# Side-chain swaps in a nanobody designed against Amedibacillus dolichus sortase

The target was a sortase from Amedibacillus dolichus, possibly a single domain of the protein. The site comprised largely hydrophobic strands, together with helical and loop residues.

Target sequence: MNVILHWKKGDLFYIHVLDEIYAYKVDQIDIILPDEISLYLQTEADKDWITLMTCMPYGVNTHRLLVRGERTL

Starting nanobody (VHH): QWQLVESGGGLVQAGGSLRLSCTASGMIDSIYLTGWYRQTAGNEREWVASINSRGRTKYADSVKGRFTISRDNAKNTVYLQMNSLKPEDTAVYYCAAILLIGYQSIYYFLRFSWGQGTPVTVSS

All structures and binding outcomes here came from computation, not experiment. Residues were numbered sequentially along each chain, not by an antibody scheme. Every swap was in the binder, and each variant was compared with its parent, the best design up to that point.

## 1. p.Leu33Ser

The CDR1 swap p.Leu33Ser scored far above the starting design and was carried forward. Leucine had made no stable target contact, and serine only grazed target Ser38. However, binder Tyr32 now packed against target Ile37 and Met53, while binder Trp47 replaced Thr34 against target Ser38. The smaller side chain may have let its neighbors settle onto the target.

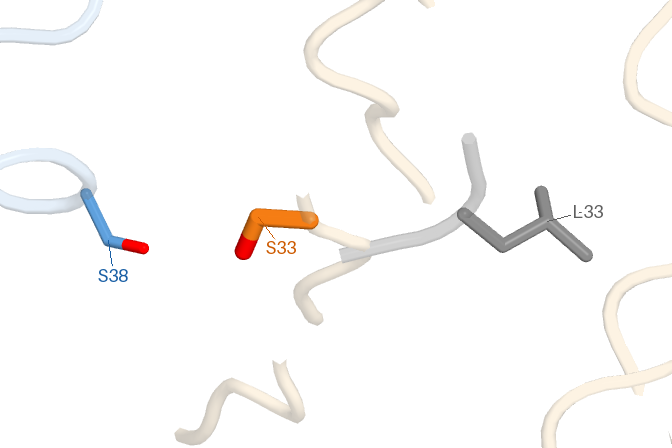
Close-up of p.Leu33Ser with target Ser38, the old binder superposed on the new pose (old side chain gray, new orange, target residues blue). Dashes in these pictures mark polar contacts in a single prediction; some don't hold up in repeat predictions, and the text doesn't count them.

## 2. p.Thr34Ala + p.Ile106Ser

The pair p.Thr34Ala + p.Ile106Ser was computed to be favorable, and both swaps were kept. Neither residue at CDR1 position 34 touched the target consistently. In CDR3, Ser106 retained the backbone hydrogen bond to target Thr54 but traded packing on target Leu5 and Thr54 for Val3. Binder Trp2 and Met27 gained contacts around target Val17, whereas binder Tyr37 and Trp47 lost theirs around target Ser38. This comparison could not credit either swap alone.

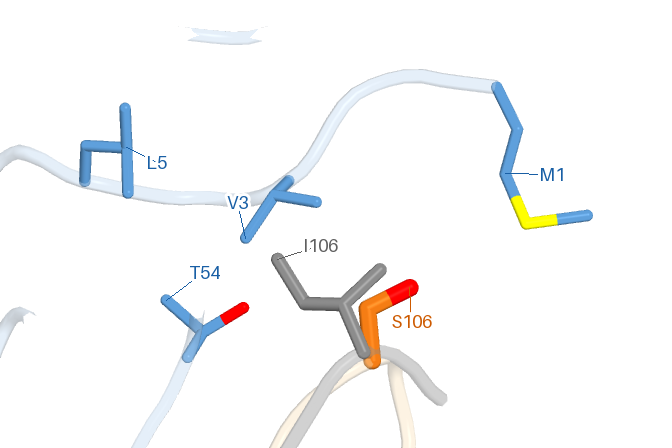
Close-up of p.Ile106Ser with target Met1, Val3, Leu5 and Thr54.

## 3. p.Tyr108Asp

The calculation favored p.Tyr108Asp in CDR3, and this variant became the parent. Aspartate gave up tyrosine's packing against target Met53 but preserved the hydrogen bond between their backbones. The ring therefore seemed dispensable, although the contacts did not explain aspartate's advantage, beyond a new contact between binder Phe112 and target Thr43.

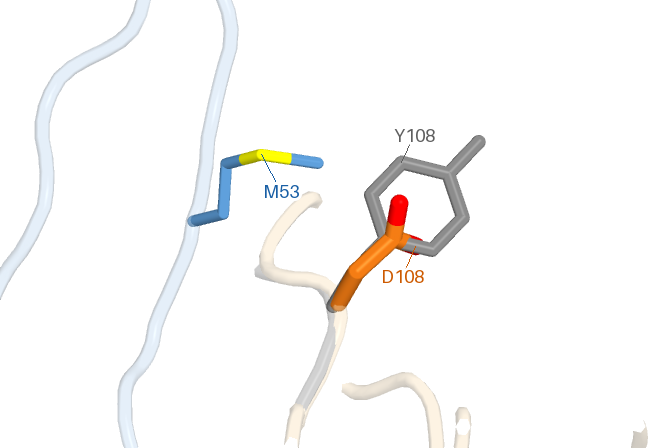
Close-up of p.Tyr108Asp with target Met53.

## 4. p.Ser106Ile

The reversion p.Ser106Ile scored far below the parent and was dropped. The pose shifted, and position 106 lost its backbone hydrogen bond to target Thr54 without forming another stable contact. Binder Tyr107 also stopped packing against target Trp7. With the swap isolated, serine was clearly preferred in this background, perhaps because a branched side chain fitted poorly.

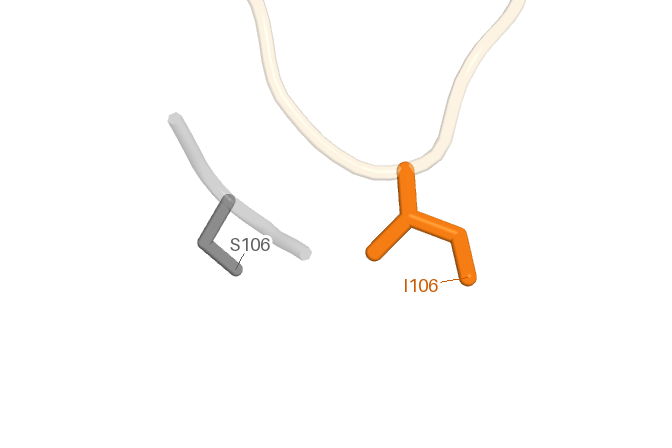
Close-up of p.Ser106Ile, the old binder superposed on the new pose, with no target residue near enough to draw.

## 5. p.Ile101Leu

In CDR3, p.Ile101Leu was strongly disfavored by the calculation, so isoleucine stayed. Ile101 had rested against target Ile15 and Ile50, whereas the leucine variant could not be placed reliably. Because these side chains differ in branching but not in size, shape probably mattered on this hydrophobic patch.

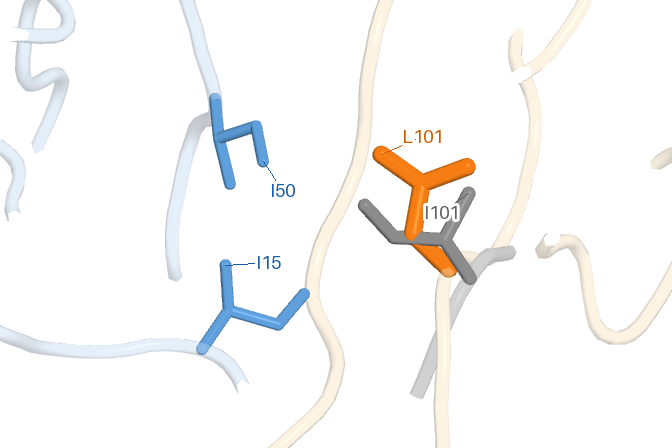
The p.Ile101Leu variant on the parent's pose, with target Ile15 and Ile50.

## 6. p.Phe112Asp

The CDR3 swap p.Phe112Asp was computed to be highly unfavorable and was discarded. Phenylalanine had covered target Leu41, Gln42 and Thr43; with aspartate, no dependable pose emerged. A short, charged side chain presumably could not replace that broad packing surface.

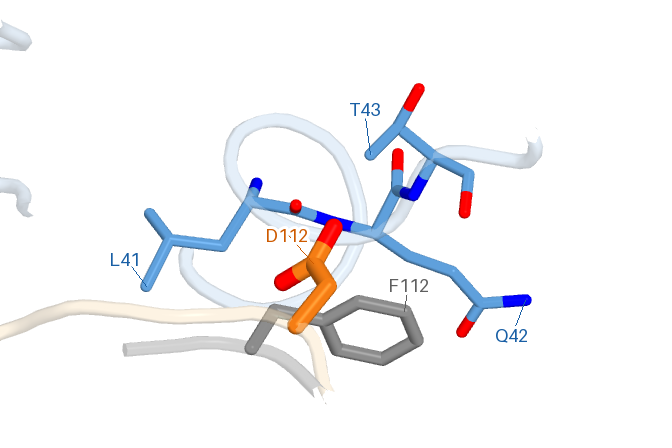
The p.Phe112Asp variant on the parent's pose, with target Leu41, Gln42 and Thr43.

## 7. p.Tyr107Arg

With p.Tyr107Arg in CDR3, the design scored far below the parent, which was retained. Tyrosine had packed against target Val3, Trp7, Leu52, Met53 and Thr54, and hydrogen-bonded to Trp7. The arginine variant's placement was uncertain, suggesting that a flexible, charged side chain suited these mostly nonpolar surroundings poorly.

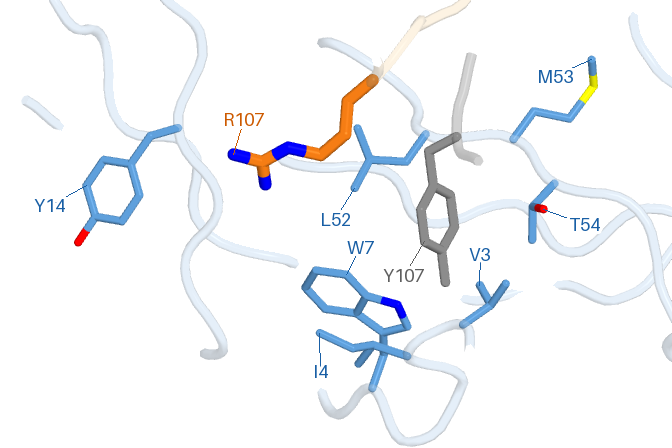
The p.Tyr107Arg variant on the parent's pose, with target residues including Val3, Trp7, Leu52 and Met53.

## 8. p.Tyr107Ile

The calculation strongly disfavored p.Tyr107Ile, and tyrosine was kept. Isoleucine touched target Ile4 and Leu52 but lost the ring's other contacts, including both packing and hydrogen bonding with target Trp7. Hydrophobicity alone appeared insufficient without the reach and flat face of a ring.

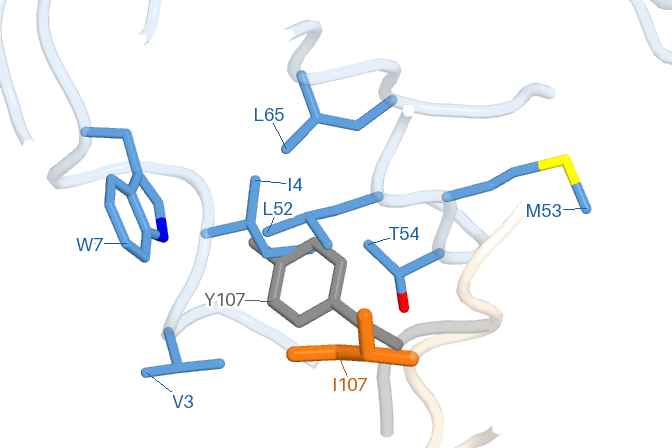
Close-up of p.Tyr107Ile with target residues including Ile4, Trp7 and Leu52.

## 9. p.Ile101Leu + p.Ser106Ile

Together, p.Ile101Leu + p.Ser106Ile scored far below the parent, and neither was adopted. The parent's Ile101 had contacted target Ile15 and Ile50, and its Ser106 backbone had bonded to target Thr54. The variant gave no reliable complex for comparison. Each swap had been strongly disfavored alone, and combining them brought no rescue.

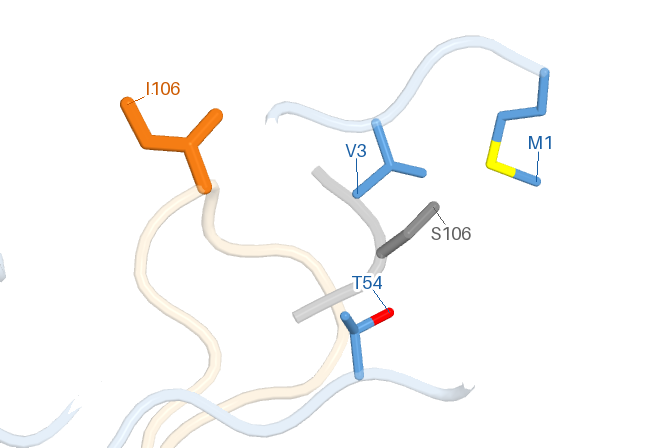
The p.Ser106Ile swap of the double variant on the parent's pose, with target Met1, Val3 and Thr54.

## 10. p.Tyr107Phe

The swap p.Tyr107Phe was computed to be unfavorable and was not kept. Phenylalanine still packed against target Trp7, Leu52, Met53 and Thr54, and exchanged Val3 for Leu65, but the hydrogen bond to Trp7 disappeared. The penalty was milder than with arginine or isoleucine, suggesting that the ring did much of the work and the hydroxyl added to it.

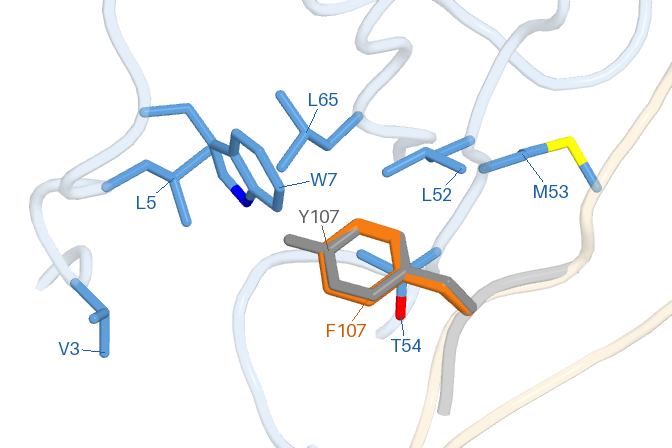
Close-up of p.Tyr107Phe with target residues including Trp7, Leu52, Met53 and Leu65.

## 11. p.Leu110Asp

The CDR3 variant p.Leu110Asp scored far below the parent and was set aside. Leucine had lain against target Leu41 and Met53 while its backbone paired with that of target Thr51. No trustworthy pose was obtained with aspartate, plausibly because burying a carboxylate between nonpolar side chains is costly.

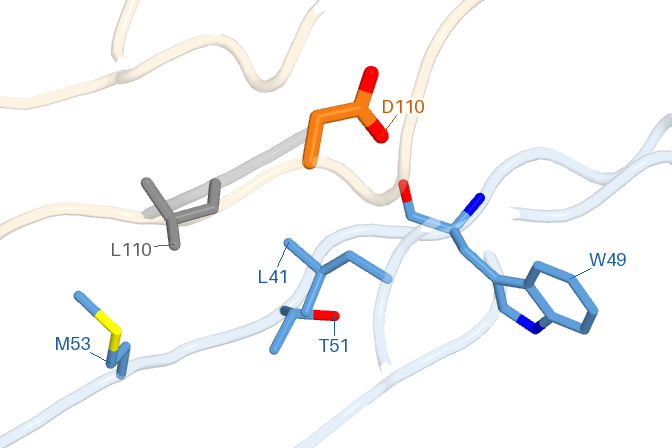
The p.Leu110Asp variant on the parent's pose, with target Leu41, Trp49, Thr51 and Met53.

## 12. p.Leu110Asn

The swap p.Leu110Asn was heavily disfavored by the calculation, leaving leucine in place. Leucine's contacts with target Leu41, Thr51 and Met53 again gave way to an uncertain pose. Since asparagine is neutral, lost hydrophobic packing seemed a better explanation than charge for both results at this position.

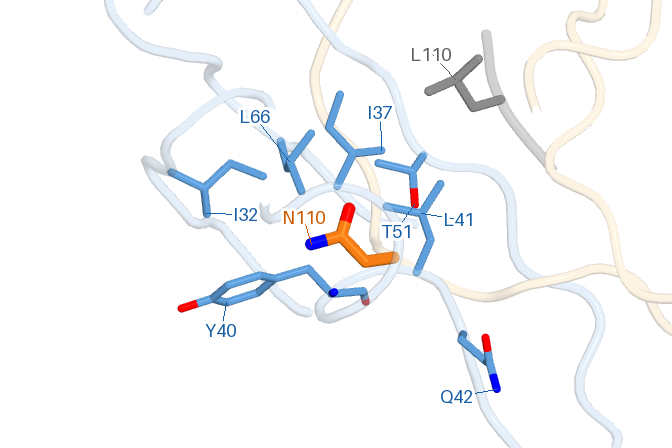
The p.Leu110Asn variant on the parent's pose, with target residues including Ile37, Leu41 and Thr51.

## 13. p.Ser106Phe

Introducing p.Ser106Phe was computed to be very unfavorable, and serine remained. The backbone hydrogen bond to target Thr54 survived, but the binder moved, and its Phe112 and Trp114 lost contacts along target Thr43 and Glu44. As with isoleucine, added bulk may have disturbed the wider interface.

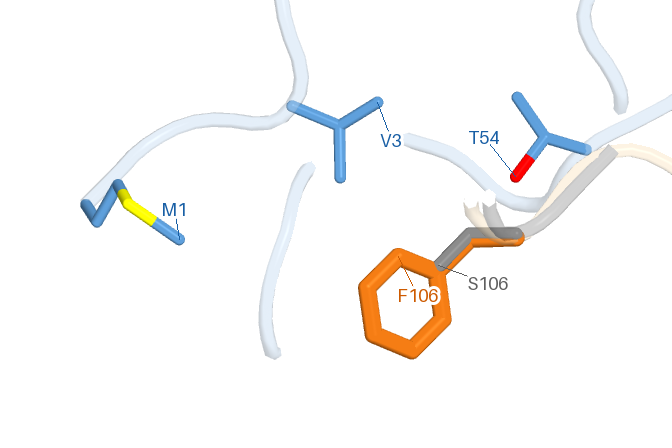
Close-up of p.Ser106Phe with target Met1, Val3 and Thr54.

## 14. p.Ser106Pro

The p.Ser106Pro variant scored far below the parent and was rejected. Serine had engaged target Thr54 through its backbone, whereas the proline variant had no well-defined placement. Proline lacks an amide hydrogen and restricts backbone geometry, either of which could have disrupted this segment.

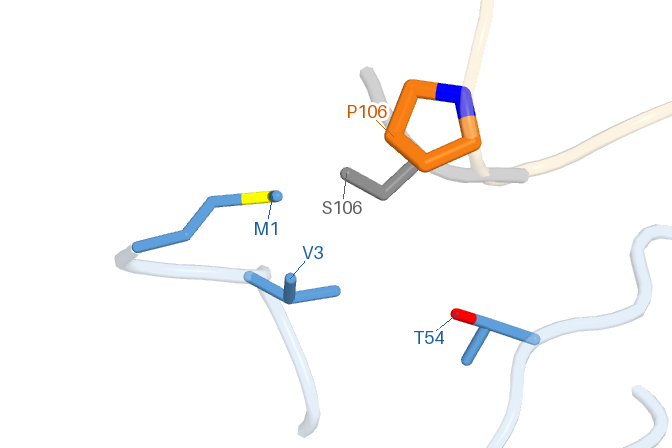
The p.Ser106Pro variant on the parent's pose, with target Met1, Val3 and Thr54.

## 15. p.Asp108Gly

The calculation strongly disfavored p.Asp108Gly, so aspartate was retained. Backbone pairing with target Met53 persisted. Despite gains elsewhere, binder Tyr107 lost its packing against target Trp7, and binder Phe112 and Trp114 lost contacts with target Thr43. Unlike tyrosine or aspartate, glycine may have left this stretch too flexible to position its neighbors.

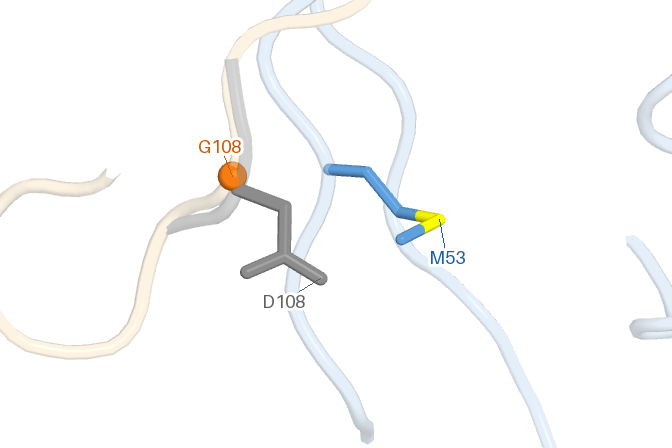
Close-up of p.Asp108Gly with target Met53.

## 16. p.Tyr107Val + p.Phe109Leu

The CDR3 pair p.Tyr107Val + p.Phe109Leu was computed to be highly unfavorable and was not carried forward. Val107 contacted target Ile4, Leu52 and Thr54 but no longer Val3, Trp7 or Met53. Leu109 kept target Ile15 while losing Ile50 and Leu52. Removing both rings probably thinned the hydrophobic packing, although each swap's share was unresolved.

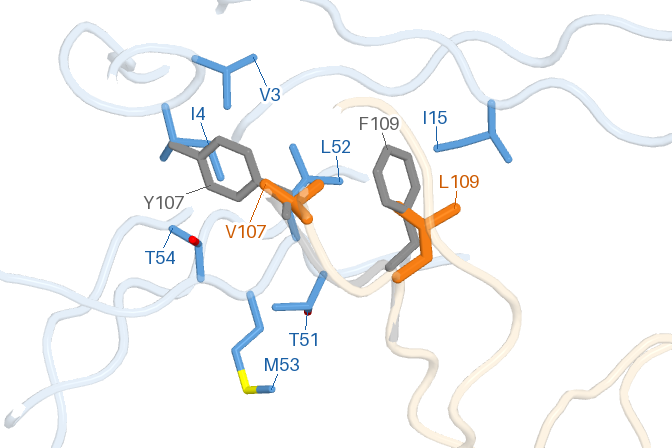
Close-up of p.Tyr107Val + p.Phe109Leu with target residues including Ile4, Ile15, Leu52 and Thr54.

## 17. p.Ile101Val

With p.Ile101Val, the design scored below the parent, and isoleucine was kept. Valine, one carbon smaller, still touched target Ile15 but no longer reached Ile50. It shares isoleucine's branching next to the backbone, which may explain why it cost less than leucine.

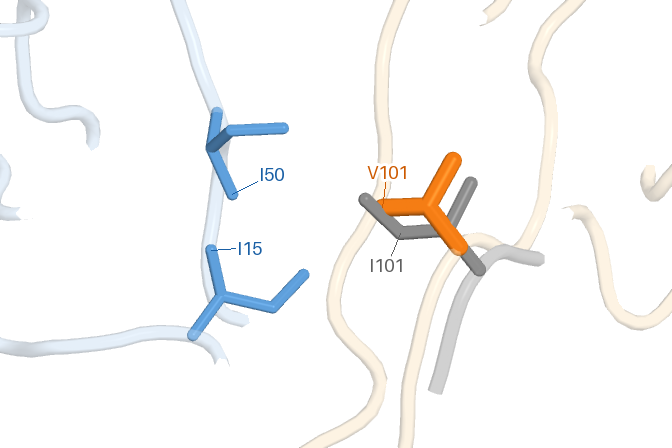
Close-up of p.Ile101Val with target Ile15 and Ile50.

## The resulting design and the target's preferences

The best design carried p.Leu33Ser + p.Thr34Ala + p.Ile106Ser + p.Tyr108Asp and scored far above the start.

Final sequence: QWQLVESGGGLVQAGGSLRLSCTASGMIDSIYSAGWYRQTAGNEREWVASINSRGRTKYADSVKGRFTISRDNAKNTVYLQMNSLKPEDTAVYYCAAILLIGYQSSYDFLRFSWGQGTPVTVSS

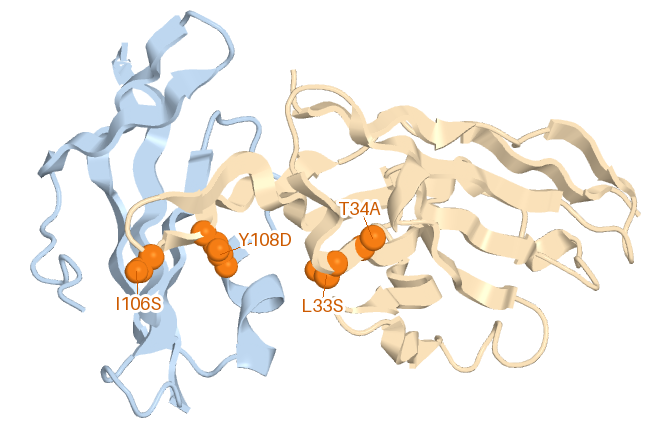
The whole final complex, with the target pale blue, the binder pale orange and side chains that differ from the start as orange spheres.

The predictions favored an interface carried by CDR3, with backbone hydrogen bonds from binder positions 106, 108 and 110 to target Thr54, Met53 and Thr51, respectively. Around this strand pairing, they favored closely fitted, largely hydrophobic side chains: isoleucine at 101 against target Ile15 and Ile50, tyrosine at 107 with its hydrogen bond to target Trp7, leucine at 110 against target Leu41 and Met53, and phenylalanine at 112 over target Leu41 to Thr43. Binder Phe109 also covered the hydrophobic strands, but was never varied alone.

Elsewhere in the binder, smaller polar residues were favored, namely serine at 33 and 106 and aspartate at 108. The predictions argued against the charged or polar replacements tried at 107, 110 and 112, loss of the ring at 107, bulk or proline at 106, glycine at 108, and even conservative changes of shape at 101.